# A nanobody at the strand and loop surface of ribosomal protein L27

This site on Hamiltosporidium ribosomal protein L27 posed a mixed chemical problem: covering nonpolar side chains while finding hydrogen-bond partners for the backbone beside them. On the target, a short strand from Leu68 to Ala70 led into a loop bearing Thr71, Arg72 and Tyr73. Nearby lay the helical Trp116 and a tail carrying Leu121 and Leu123.

Target sequence: MIFKKNMFVVMTRGRFAGCKATVIKADENSDRVVVAGIAKVPKFSDKEEKVLKKRMNVFVKKINKIHLLATRYKGDTGISNINFDGAFESPASKKTAVMQVTKVFETALINKKVPWLFQKLDLN

Starting nanobody: QVQLQESGGGLVQAGGSLRLSCAASGNTDIIGLMGWYRQAPGKEREFVAAIDLGGNTLYADSVKGRFTISRDNAKNTVYLQMNSLKPEDTAVYYCASDLGLYWGQGTQVTVSS

Predicted complex (target, then binder):
């Protein structure tokens, strides 16, 4: 299976098993890919349009391809312009990358872009 | 357009086995991830198993070790081998592509005690 940027995938292992994600960096010469995914989607405010009750719970992980399910579904959530080089070199750089993706994904959710990504899959 | 057709459902005693099939037709080039969901009376539809083109799988906790998903890409068909069936496995089983982008019409599985 060839993984490319903006492909949608599902995690199969670890605490994020069953979570949906998108490929943000893939290298054909590596068994690993970088994905950005959603651990928890917040509810919208009952009182205010386009306002979330709390921050979306997002992860960015470098992971072996064998721990992903690949779909043929693709979409740009807005991550195309984020530079992820060096995102795993320190806890601080990873935290920055996660925050950048979180803001992008929240905007996509509010604007109803790529709704499939924000629909949970419940394994339990 | 993709059409999904399930088959292989029926009545079976607890401890028994069934094999479900799901044949895909139409624009099958757009199908990557195939899977099975189920819905028991009065319950929400729940995920059962999924398999991608490369053969990687994911199972709901309730079926791990008892159910096996497989696919024949040449036939555009996905299978669910269900072993050690329990009454709580009774449901309508639905084939789905890419986690619900396309759905089949469902096949009934009934497991008697």
């Amino acid at each position: 299976m060839i993984f490319k940027k903006n492909m949608f995938v599902v995690m199969t292992r670890g605490r994020f098993a069953g979570c949906k994600a998108t490929v943000i960096k893939a290298d054909e010469n590596s068994d690993r890919v970088v994905v950005a995914g959603i651990a928890k989607v917040p509810k919208f405010s009952d009182k205010e349009e386009k306002v979330l009750k709390k921050r979306m719970n997002v992860f960015v992980k470098k992971i072996n391809k064998i721990h992903l399910l690949a779909t043929r579904y693709k979409g740009d959530t807005g991550i195309s312009n984020i530079n992820f080089d060096g995102a795993f070199e320190s806890p601080a750089s990873k935290k920055t990358a996660v925050m950048q993706v979180t803001k992008v994904f929240e905007t996509a959710l509010i604007n109803k872009k790529v709704p499939w990504l924000f629909q949970k899959l419940d394994l339990n | 357009q993709v059409q999904l057709q399930e088959s292989g459902g029926g009545l079976v005693q607890a401890g028994g086995s069934l094999r479900l099939s799901c044949a895909a037709s139409g624009n099958t080039d757009i199908i990557g991830l195939m899977g099975w969901y189920r819905q028991a009376p009065g319950k929400e539809r729940e995920f059962v198993a999924a398999i991608d083109l490369g053969g990687n799988t994911l199972y709901a906790d309730s079926v791990k070790g008892r159910f096996t998903i497989s696919r024949d890409n040449a036939k555009n068909t996905v299978y669910l081998q269900m072993n050690s069936l329990k009454p709580e496995d009774t449901a309508v089983y639905y084939c789905a592509s890419d986690l619900g982008l396309y759905w089949g019409q469902g096949t009934q599985v009934t497991v008697s005690s």

All structures and outcomes came from comparing computed models, and none was measured. Numbering is sequential along each chain and follows no antibody scheme. Each step made replacements in the baseline, the best binder up to that point.

## The loops around target Leu68 to Arg72

Step 1 made Ile31→Val/Asp98→Asn. In CDR1, Ile31 had grazed target Arg72, while in CDR3 the backbone of Asp98 had hydrogen-bonded to target Trp116. For this binder, predicted association was favored over the starting design, and both replacements were carried forward. Val31 lightly touched target Thr71 and Arg72. Asn98 kept the Trp116 bond, rested against target Thr71 and bonded to its backbone. Elsewhere, binder Gly32 gained a backbone-to-backbone bond with Thr71, and binder Leu53 and Leu101 settled against target Arg72 and Trp116, respectively. An amide can donate a hydrogen bond where a carboxylate cannot, which may have helped, but neither replacement was tested alone.

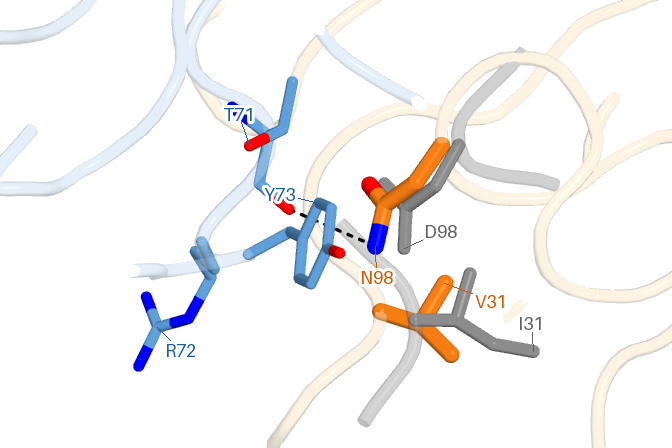
Ile31→Val/Asp98→Asn beside target Thr71, Arg72 and Tyr73, with old side chains gray, new ones orange and target residues blue. Throughout, dashed lines are the polar contacts of just the one model drawn; the description keeps to bonds found in a majority of the models.

Step 2 made Ile30→Trp/Leu53→Ala. Ile30 had only brushed target Thr71 and Arg72, whereas Leu53, in CDR2, had lain against target Met1 and Arg72. Relative to the baseline, the pair sharply lowered predicted affinity. No reliable bound arrangement emerged, so lost leucine packing and an ill-fitting indole both remained possible causes.

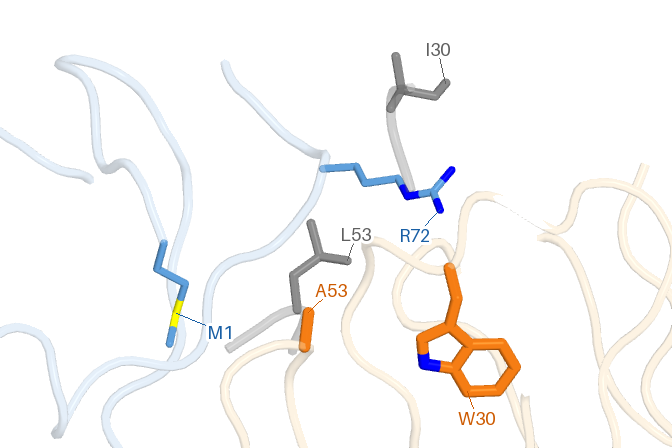
Ile30→Trp/Leu53→Ala near target Met1 and Arg72.

Step 3 combined Asn56→Trp/Thr57→Phe/Asn98→Phe. Asn56 had bonded to the backbone of target Leu68, Thr57 had skimmed target Thr12 and Leu69, and Asn98 had engaged target Thr71 and Trp116. With these in place, modelled binding fell steeply. The binder could not be placed with confidence, perhaps because two amides that paired with target backbone had given way to bulky rings.

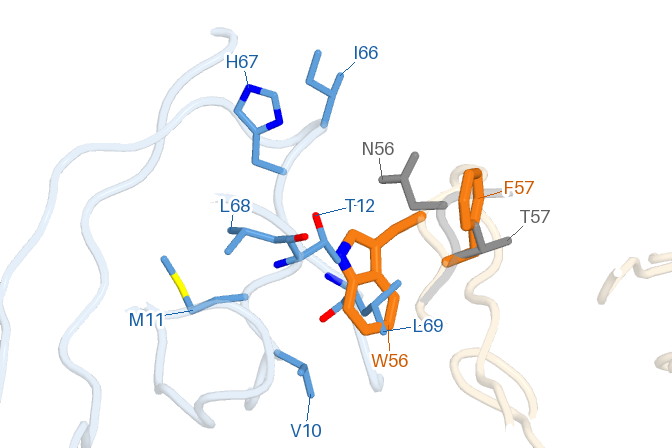
Asn56→Trp/Thr57→Phe overlaid on the baseline pose, by target Thr12, Leu68 and Leu69.

Step 4 made Gly54→Pro/Asn56→Ser, where the glycine had grazed target Met1 and the asparagine had bonded to target Leu68. Predicted association was strongly disfavored relative to the baseline. Pro54 still grazed Met1, but Ser56 only brushed target Leu68 and Leu69, and binder Gly32 lost its bond to target Thr71. Serine was probably too short to reach the backbone, and proline may also have strained the turn.

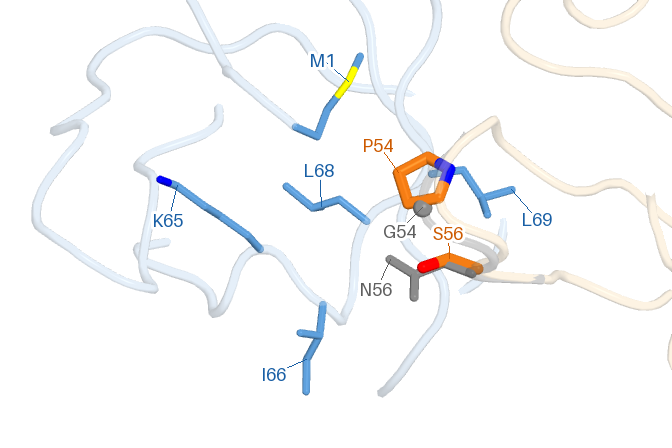
Gly54→Pro/Asn56→Ser with target Met1, Leu68 and Leu69.

Step 5 paired Gly32→Asn/Asn56→Trp. The old residues had bonded to the target backbone at Thr71 and Leu68, respectively. The replacements greatly lowered expected affinity and left the complex poorly defined. Besides the loss of the amide at position 56, a side chain at position 32 may have obstructed the close approach of the two backbones.

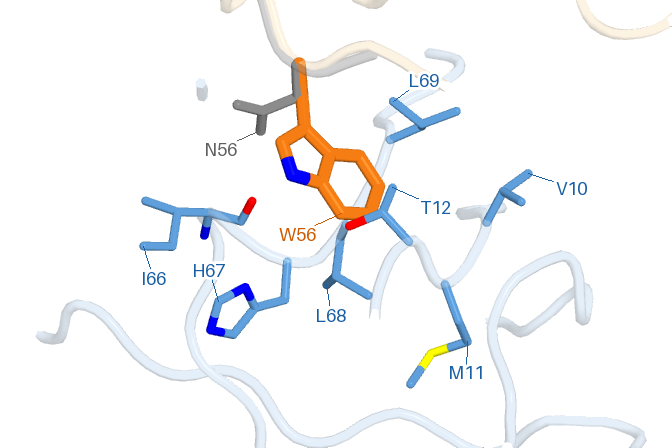
Asn56→Trp overlaid on the baseline pose, near target Ile66, His67 and Leu68.

## The nonpolar patch at target Leu69 and Leu123

Step 6 made Asp29→Glu/Leu33→Tyr/Asn98→Ser. The backbone of Asp29 had bonded to target Arg72, Leu33 had covered target Leu69 and Thr71, and Asn98 had bonded to target Thr71 and Trp116. With all three in place, predicted binding fell far below the baseline. No dependable contacts could be read, though tyrosine may have been too large for the space over Leu69.

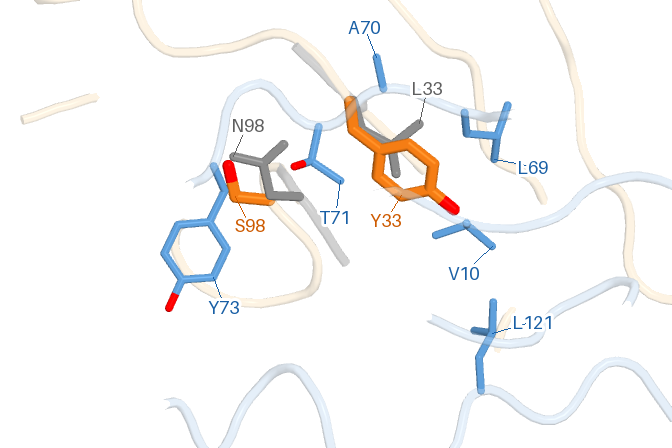
Leu33→Tyr/Asn98→Ser overlaid on the baseline pose, by target Leu69, Thr71 and Tyr73.

Step 7 introduced Asn56→Leu/Leu58→Tyr in CDR2. Asn56 had supplied the bond to target Leu68, and Leu58 had nestled among target Thr12, Leu69 and Leu123. Computed association was heavily disfavored, with no settled pose. Leucine approximates asparagine in size but lacks its polar group, so a missing bond, crowding by tyrosine, or both could have been responsible.

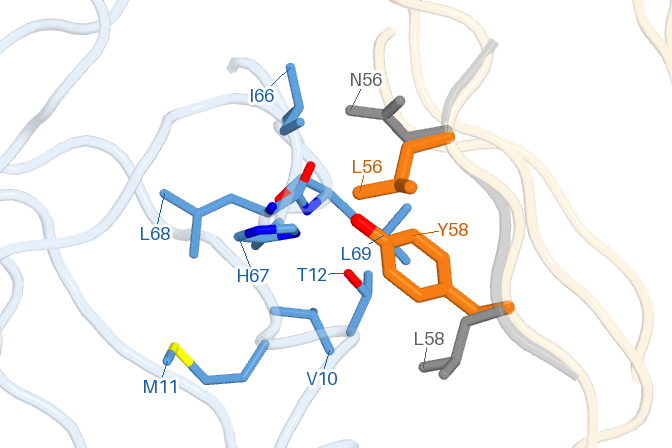
Asn56→Leu/Leu58→Tyr overlaid on the baseline pose, near target Thr12, Leu68 and Leu69.

Step 8 made Leu33→Trp/Leu58→Ile/Leu101→His. The first two leucines had shared target Leu69, and the third had leaned on target Tyr73 and Trp116. The set lowered predicted affinity by a wide margin, and the binder's position became uncertain. Altering size, branching and polarity at once plausibly spoiled the nonpolar fit.

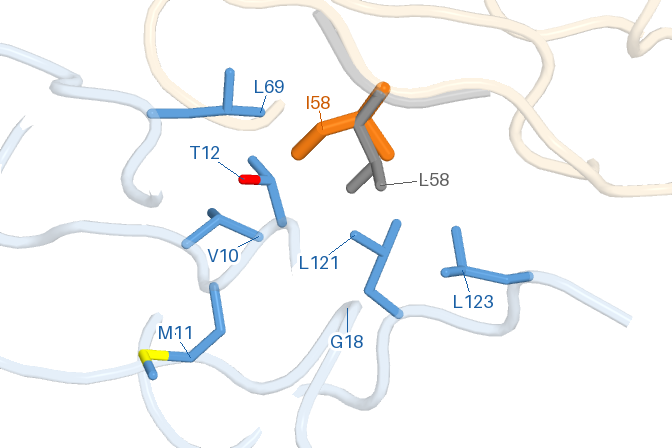
Leu58→Ile overlaid on the baseline pose, among target Thr12, Leu69 and Leu123.

Step 9 made Asp52→Ala/Leu99→Ile. Asp52 had rested on target Leu69 and Ala70 and bonded to the latter's backbone, while Leu99 had contacted target Trp116 and Leu121. Modelled binding dropped sharply, and no trustworthy complex resulted. Alanine could not supply a side-chain hydrogen bond, and isoleucine's earlier branch may have fitted poorly against Trp116.

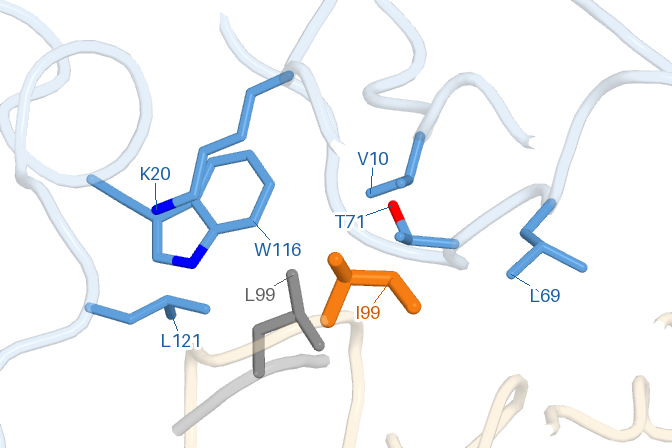
Leu99→Ile with target Val10, Trp116 and Leu121.

## Target Trp116 and the neighboring strand

Step 10 made Ile30→Leu/Asn98→Asp. Ile30 had lain at the fringe of target Thr71 and Arg72, and Asn98 had bonded to target Thr71 and Trp116. Predicted association was disfavored relative to the baseline. Leu30 grazed Arg72, while Asp98 kept the Thr71 packing and Trp116 bond but bonded to the backbone of Arg72 instead of Thr71. Binder Gly32 lost its Thr71 bond, and binder Leu53 its packing against Arg72. These losses suggested a small shift of the loops, which either replacement could have caused.

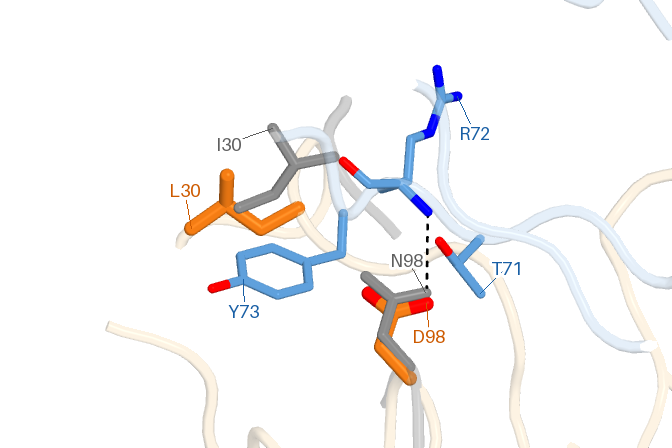
Ile30→Leu/Asn98→Asp beside target Thr71, Arg72 and Tyr73.

Step 11 introduced Asn56→Met/Leu99→Met, replacing the bonding partner of target Leu68 and the leucine against target Trp116 and Leu121. The methionines greatly lowered computed affinity, leaving no credible pose. Their flexible chains probably could not stand in for the amide, the branched leucine, or both.

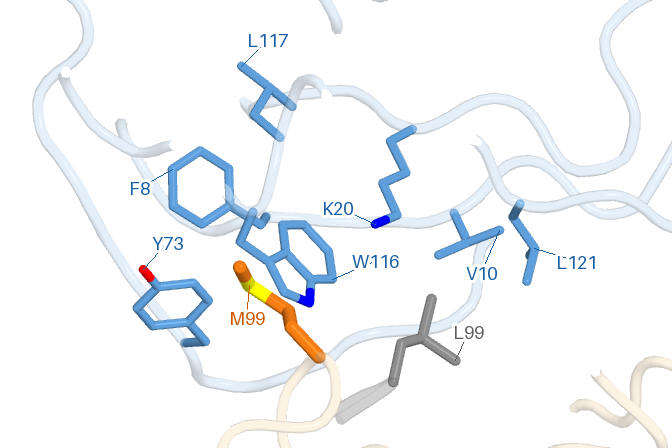
Leu99→Met overlaid on the baseline pose, near target Val10, Trp116 and Leu121.

Step 12 combined Asp52→Trp/Leu58→Trp/Asn98→Ser. Asp52 and Leu58 had flanked target Leu69, with Asp52 bonded to target Ala70, and Asn98 had engaged target Thr71 and Trp116. Predicted binding fell steeply. The interface was unresolved, but two indoles seemed likely to overcrowd the strand.

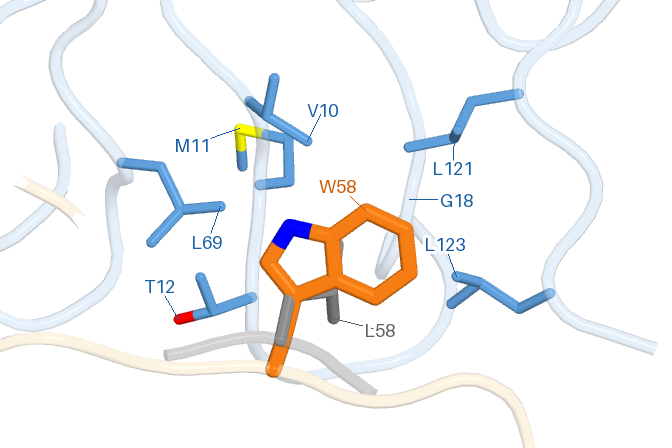
Leu58→Trp overlaid on the baseline pose, among target Thr12, Leu69 and Leu123.

Step 13 made Gly32→Phe/Leu33→Val. Gly32 had paired with the backbone of target Thr71, and Leu33 had covered target Leu69 and Thr71. Expected association was strongly disfavored, and the model found no firm placement. A ring at position 32 may have held CDR1 away from the target, although valine's share could not be separated.

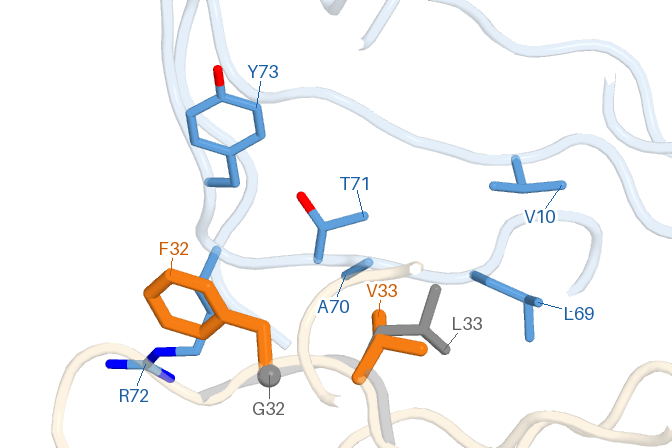
Gly32→Phe/Leu33→Val overlaid on the baseline pose, by target Leu69, Thr71 and Arg72.

Step 14 made Thr57→Ile/Leu101→Ile. Thr57 had skimmed target Thr12 and Leu69, and Leu101 had lain against target Tyr73 and Trp116. The pair raised predicted affinity and entered the baseline. Both isoleucines kept their predecessors' contacts. Binder Asn98 gained packing against Tyr73, while the bond between binder Gly32 and target Thr71 disappeared, so that bond was apparently dispensable. A subtle adjustment of CDR3 against the aromatic residues may have helped, but the contacts did not clearly explain the gain.

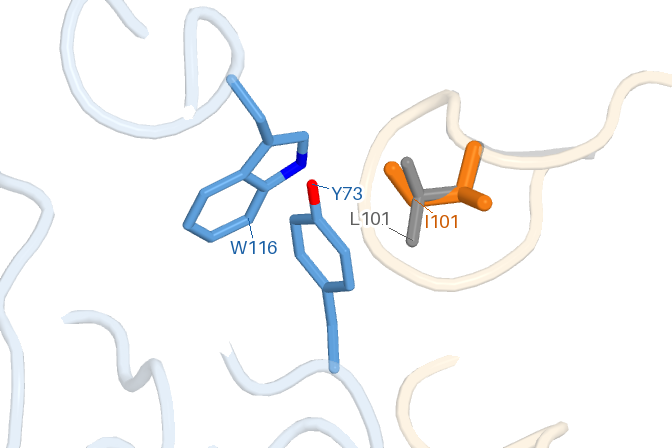
Leu101→Ile against target Tyr73 and Trp116.

## The binder side chains surrounding target Leu69

Step 15 made Gly32→Asp/Ala50→Phe/Asp52→Leu. Gly32 and Ala50 had lightly touched target Arg72 and Leu69, respectively, and Asp52 had contacted Leu69 and bonded to target Ala70. With these in place, modelled binding fell greatly, without a reliable pose. Added bulk at two small positions and removal of a polar partner were both plausible causes.

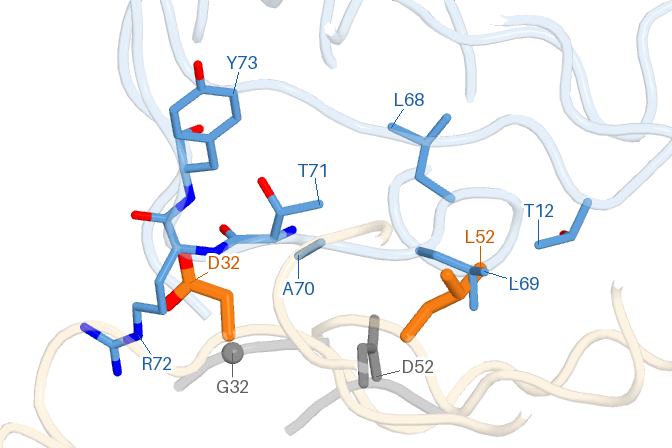
Gly32→Asp/Asp52→Leu overlaid on the baseline pose, near target Leu69, Ala70 and Arg72.

Step 16 made Ile30→His/Leu33→Lys. Ile30 had brushed target Arg72, and Leu33 had rested on target Leu69 and Thr71. Predicted association was heavily disfavored, and the complex was too uncertain to interpret. Burying lysine's charge against Leu69 would probably have been costly.

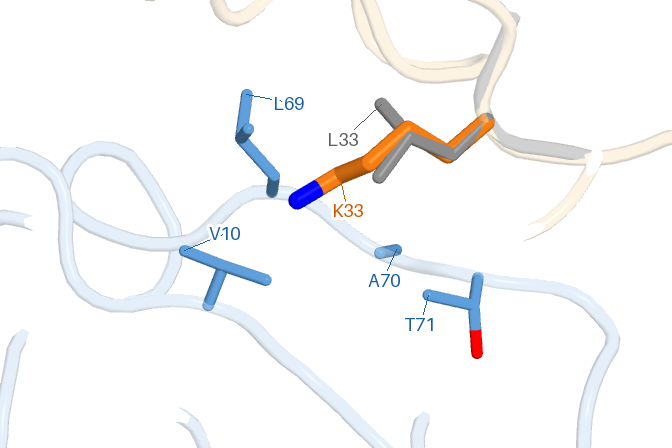
Leu33→Lys overlaid on the baseline pose, by target Val10, Leu69 and Thr71.

Step 17 introduced Leu33→Ile/Leu58→Ile. Both leucines had contacted target Leu69, with Leu33 also reaching target Thr71 and Leu58 reaching target Thr12 and Leu123. The replacements sharply lowered computed affinity. Both isoleucines kept those partners, and Ile33 added target Ala70 while Ile58 added target Leu121, although binder Asp52 lost its packing against Ala70. The contacts alone did not explain so large a fall, but branching closer to the backbone may have strained the fit.

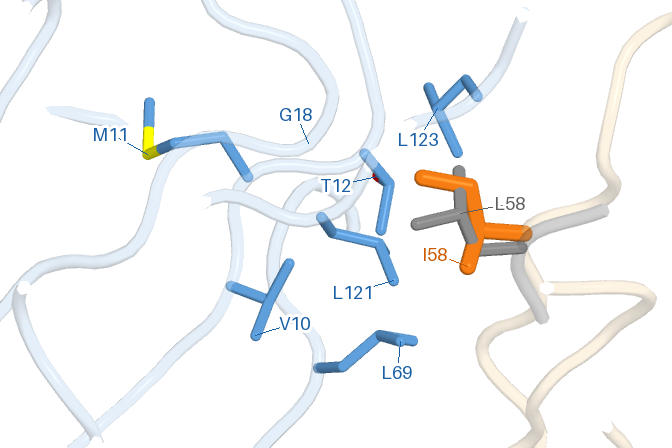
Leu58→Ile among target Thr12, Leu69, Leu121 and Leu123.

Step 18 combined Ile30→Arg/Leu33→Ala/Asn98→Asp. Ile30 had grazed target Arg72, and Leu33 had covered target Leu69 and Thr71. In this baseline, Asn98 had lain against target Thr71 and Tyr73 and bonded to target Trp116 and the Arg72 backbone. Predicted binding rose, and all three replacements were carried forward.

Arg30 remained peripheral, Ala33 contacted only Leu69, and Asp98 kept all but the Tyr73 contact. Binder Tyr37 and Ala50 gained packing against target Leu121 and Leu69, respectively, and binder Asn56 added a bond to the backbone of target Lys65, while binder Leu58 left Leu69. The small alanine may have let the surrounding surface settle closer, although its effect was not isolated. Aspartate at position 98 had now accompanied both a loss and a gain, suggesting that the other residues present mattered.

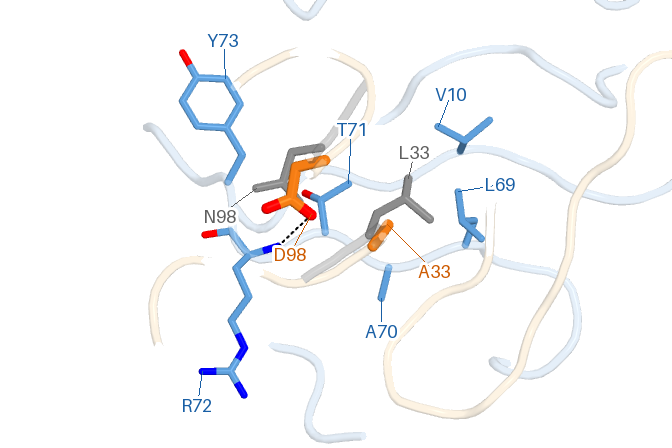
Leu33→Ala/Asn98→Asp with target Leu69, Thr71, Arg72 and Tyr73.

Step 19 made Leu58→Phe/Asp98→Ser. Leu58 had contacted target Thr12 and Leu123, and Asp98 had engaged target Thr71, Arg72 and Trp116. Predicted association was strongly disfavored relative to the baseline, with no dependable geometry. The ring may have fitted the leucine's space poorly, or serine may have fallen short of the target loop.

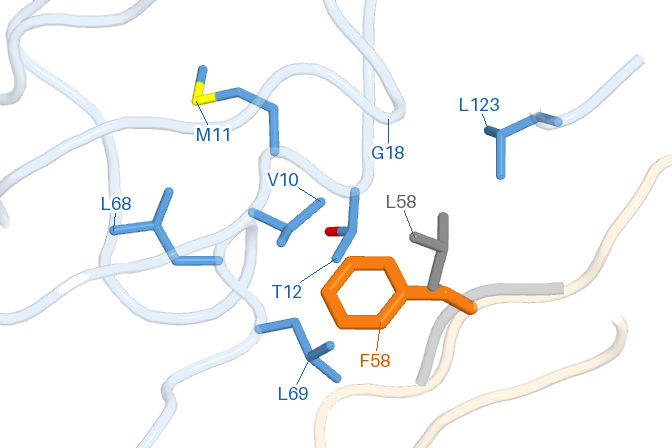
Leu58→Phe overlaid on the baseline pose, near target Thr12, Leu69 and Leu123.

## The interface as a whole

The best design came from step 18 and was predicted to bind far better than the start. It carried Ile30→Arg/Ile31→Val/Leu33→Ala/Thr57→Ile/Leu101→Ile, with position 98 back at its original aspartate.

Final nanobody: QVQLQESGGGLVQAGGSLRLSCAASGNTDRVGAMGWYRQAPGKEREFVAAIDLGGNILYADSVKGRFTISRDNAKNTVYLQMNSLKPEDTAVYYCASDLGIYWGQGTQVTVSS

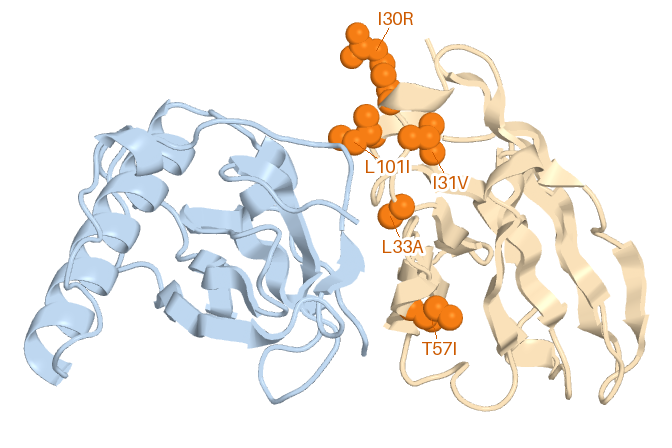
The final complex, with the target pale blue, the binder pale orange and side chains that differ from the start as orange spheres.

Because replacements always came in groups, preferences at single positions remained inferences. Along the target backbone, the predictions favored compact polar binder residues: Asp52 for target Ala70, Asn56 for target Lys65 and Leu68, and aspartate or asparagine at position 98 for target Thr71 and Arg72. The backbones of binder Asp29 and Asp61 added bonds to target Arg72 and Leu123.

For packing, they favored small alanines at binder positions 33 and 50 over target Leu69, with aliphatic side chains around them: Leu53 at target Met1 and Arg72, Leu58 at target Thr12 and Leu123, and Leu99 and Ile101 at target Trp116. The binder's framework residues Tyr37 and Phe47 covered the target's tail leucines, while its peripheral positions 30, 31 and 57 allowed some change.

The predictions disfavored binders that gave up Asp52 or Asn56, added a side chain at Gly32, or put aromatic rings at positions 33 or 58. Even the conservative move to isoleucine at positions 33, 58 or 99 appeared only in designs with much weaker predicted binding, suggesting that side-chain shape mattered here as well as hydrophobicity.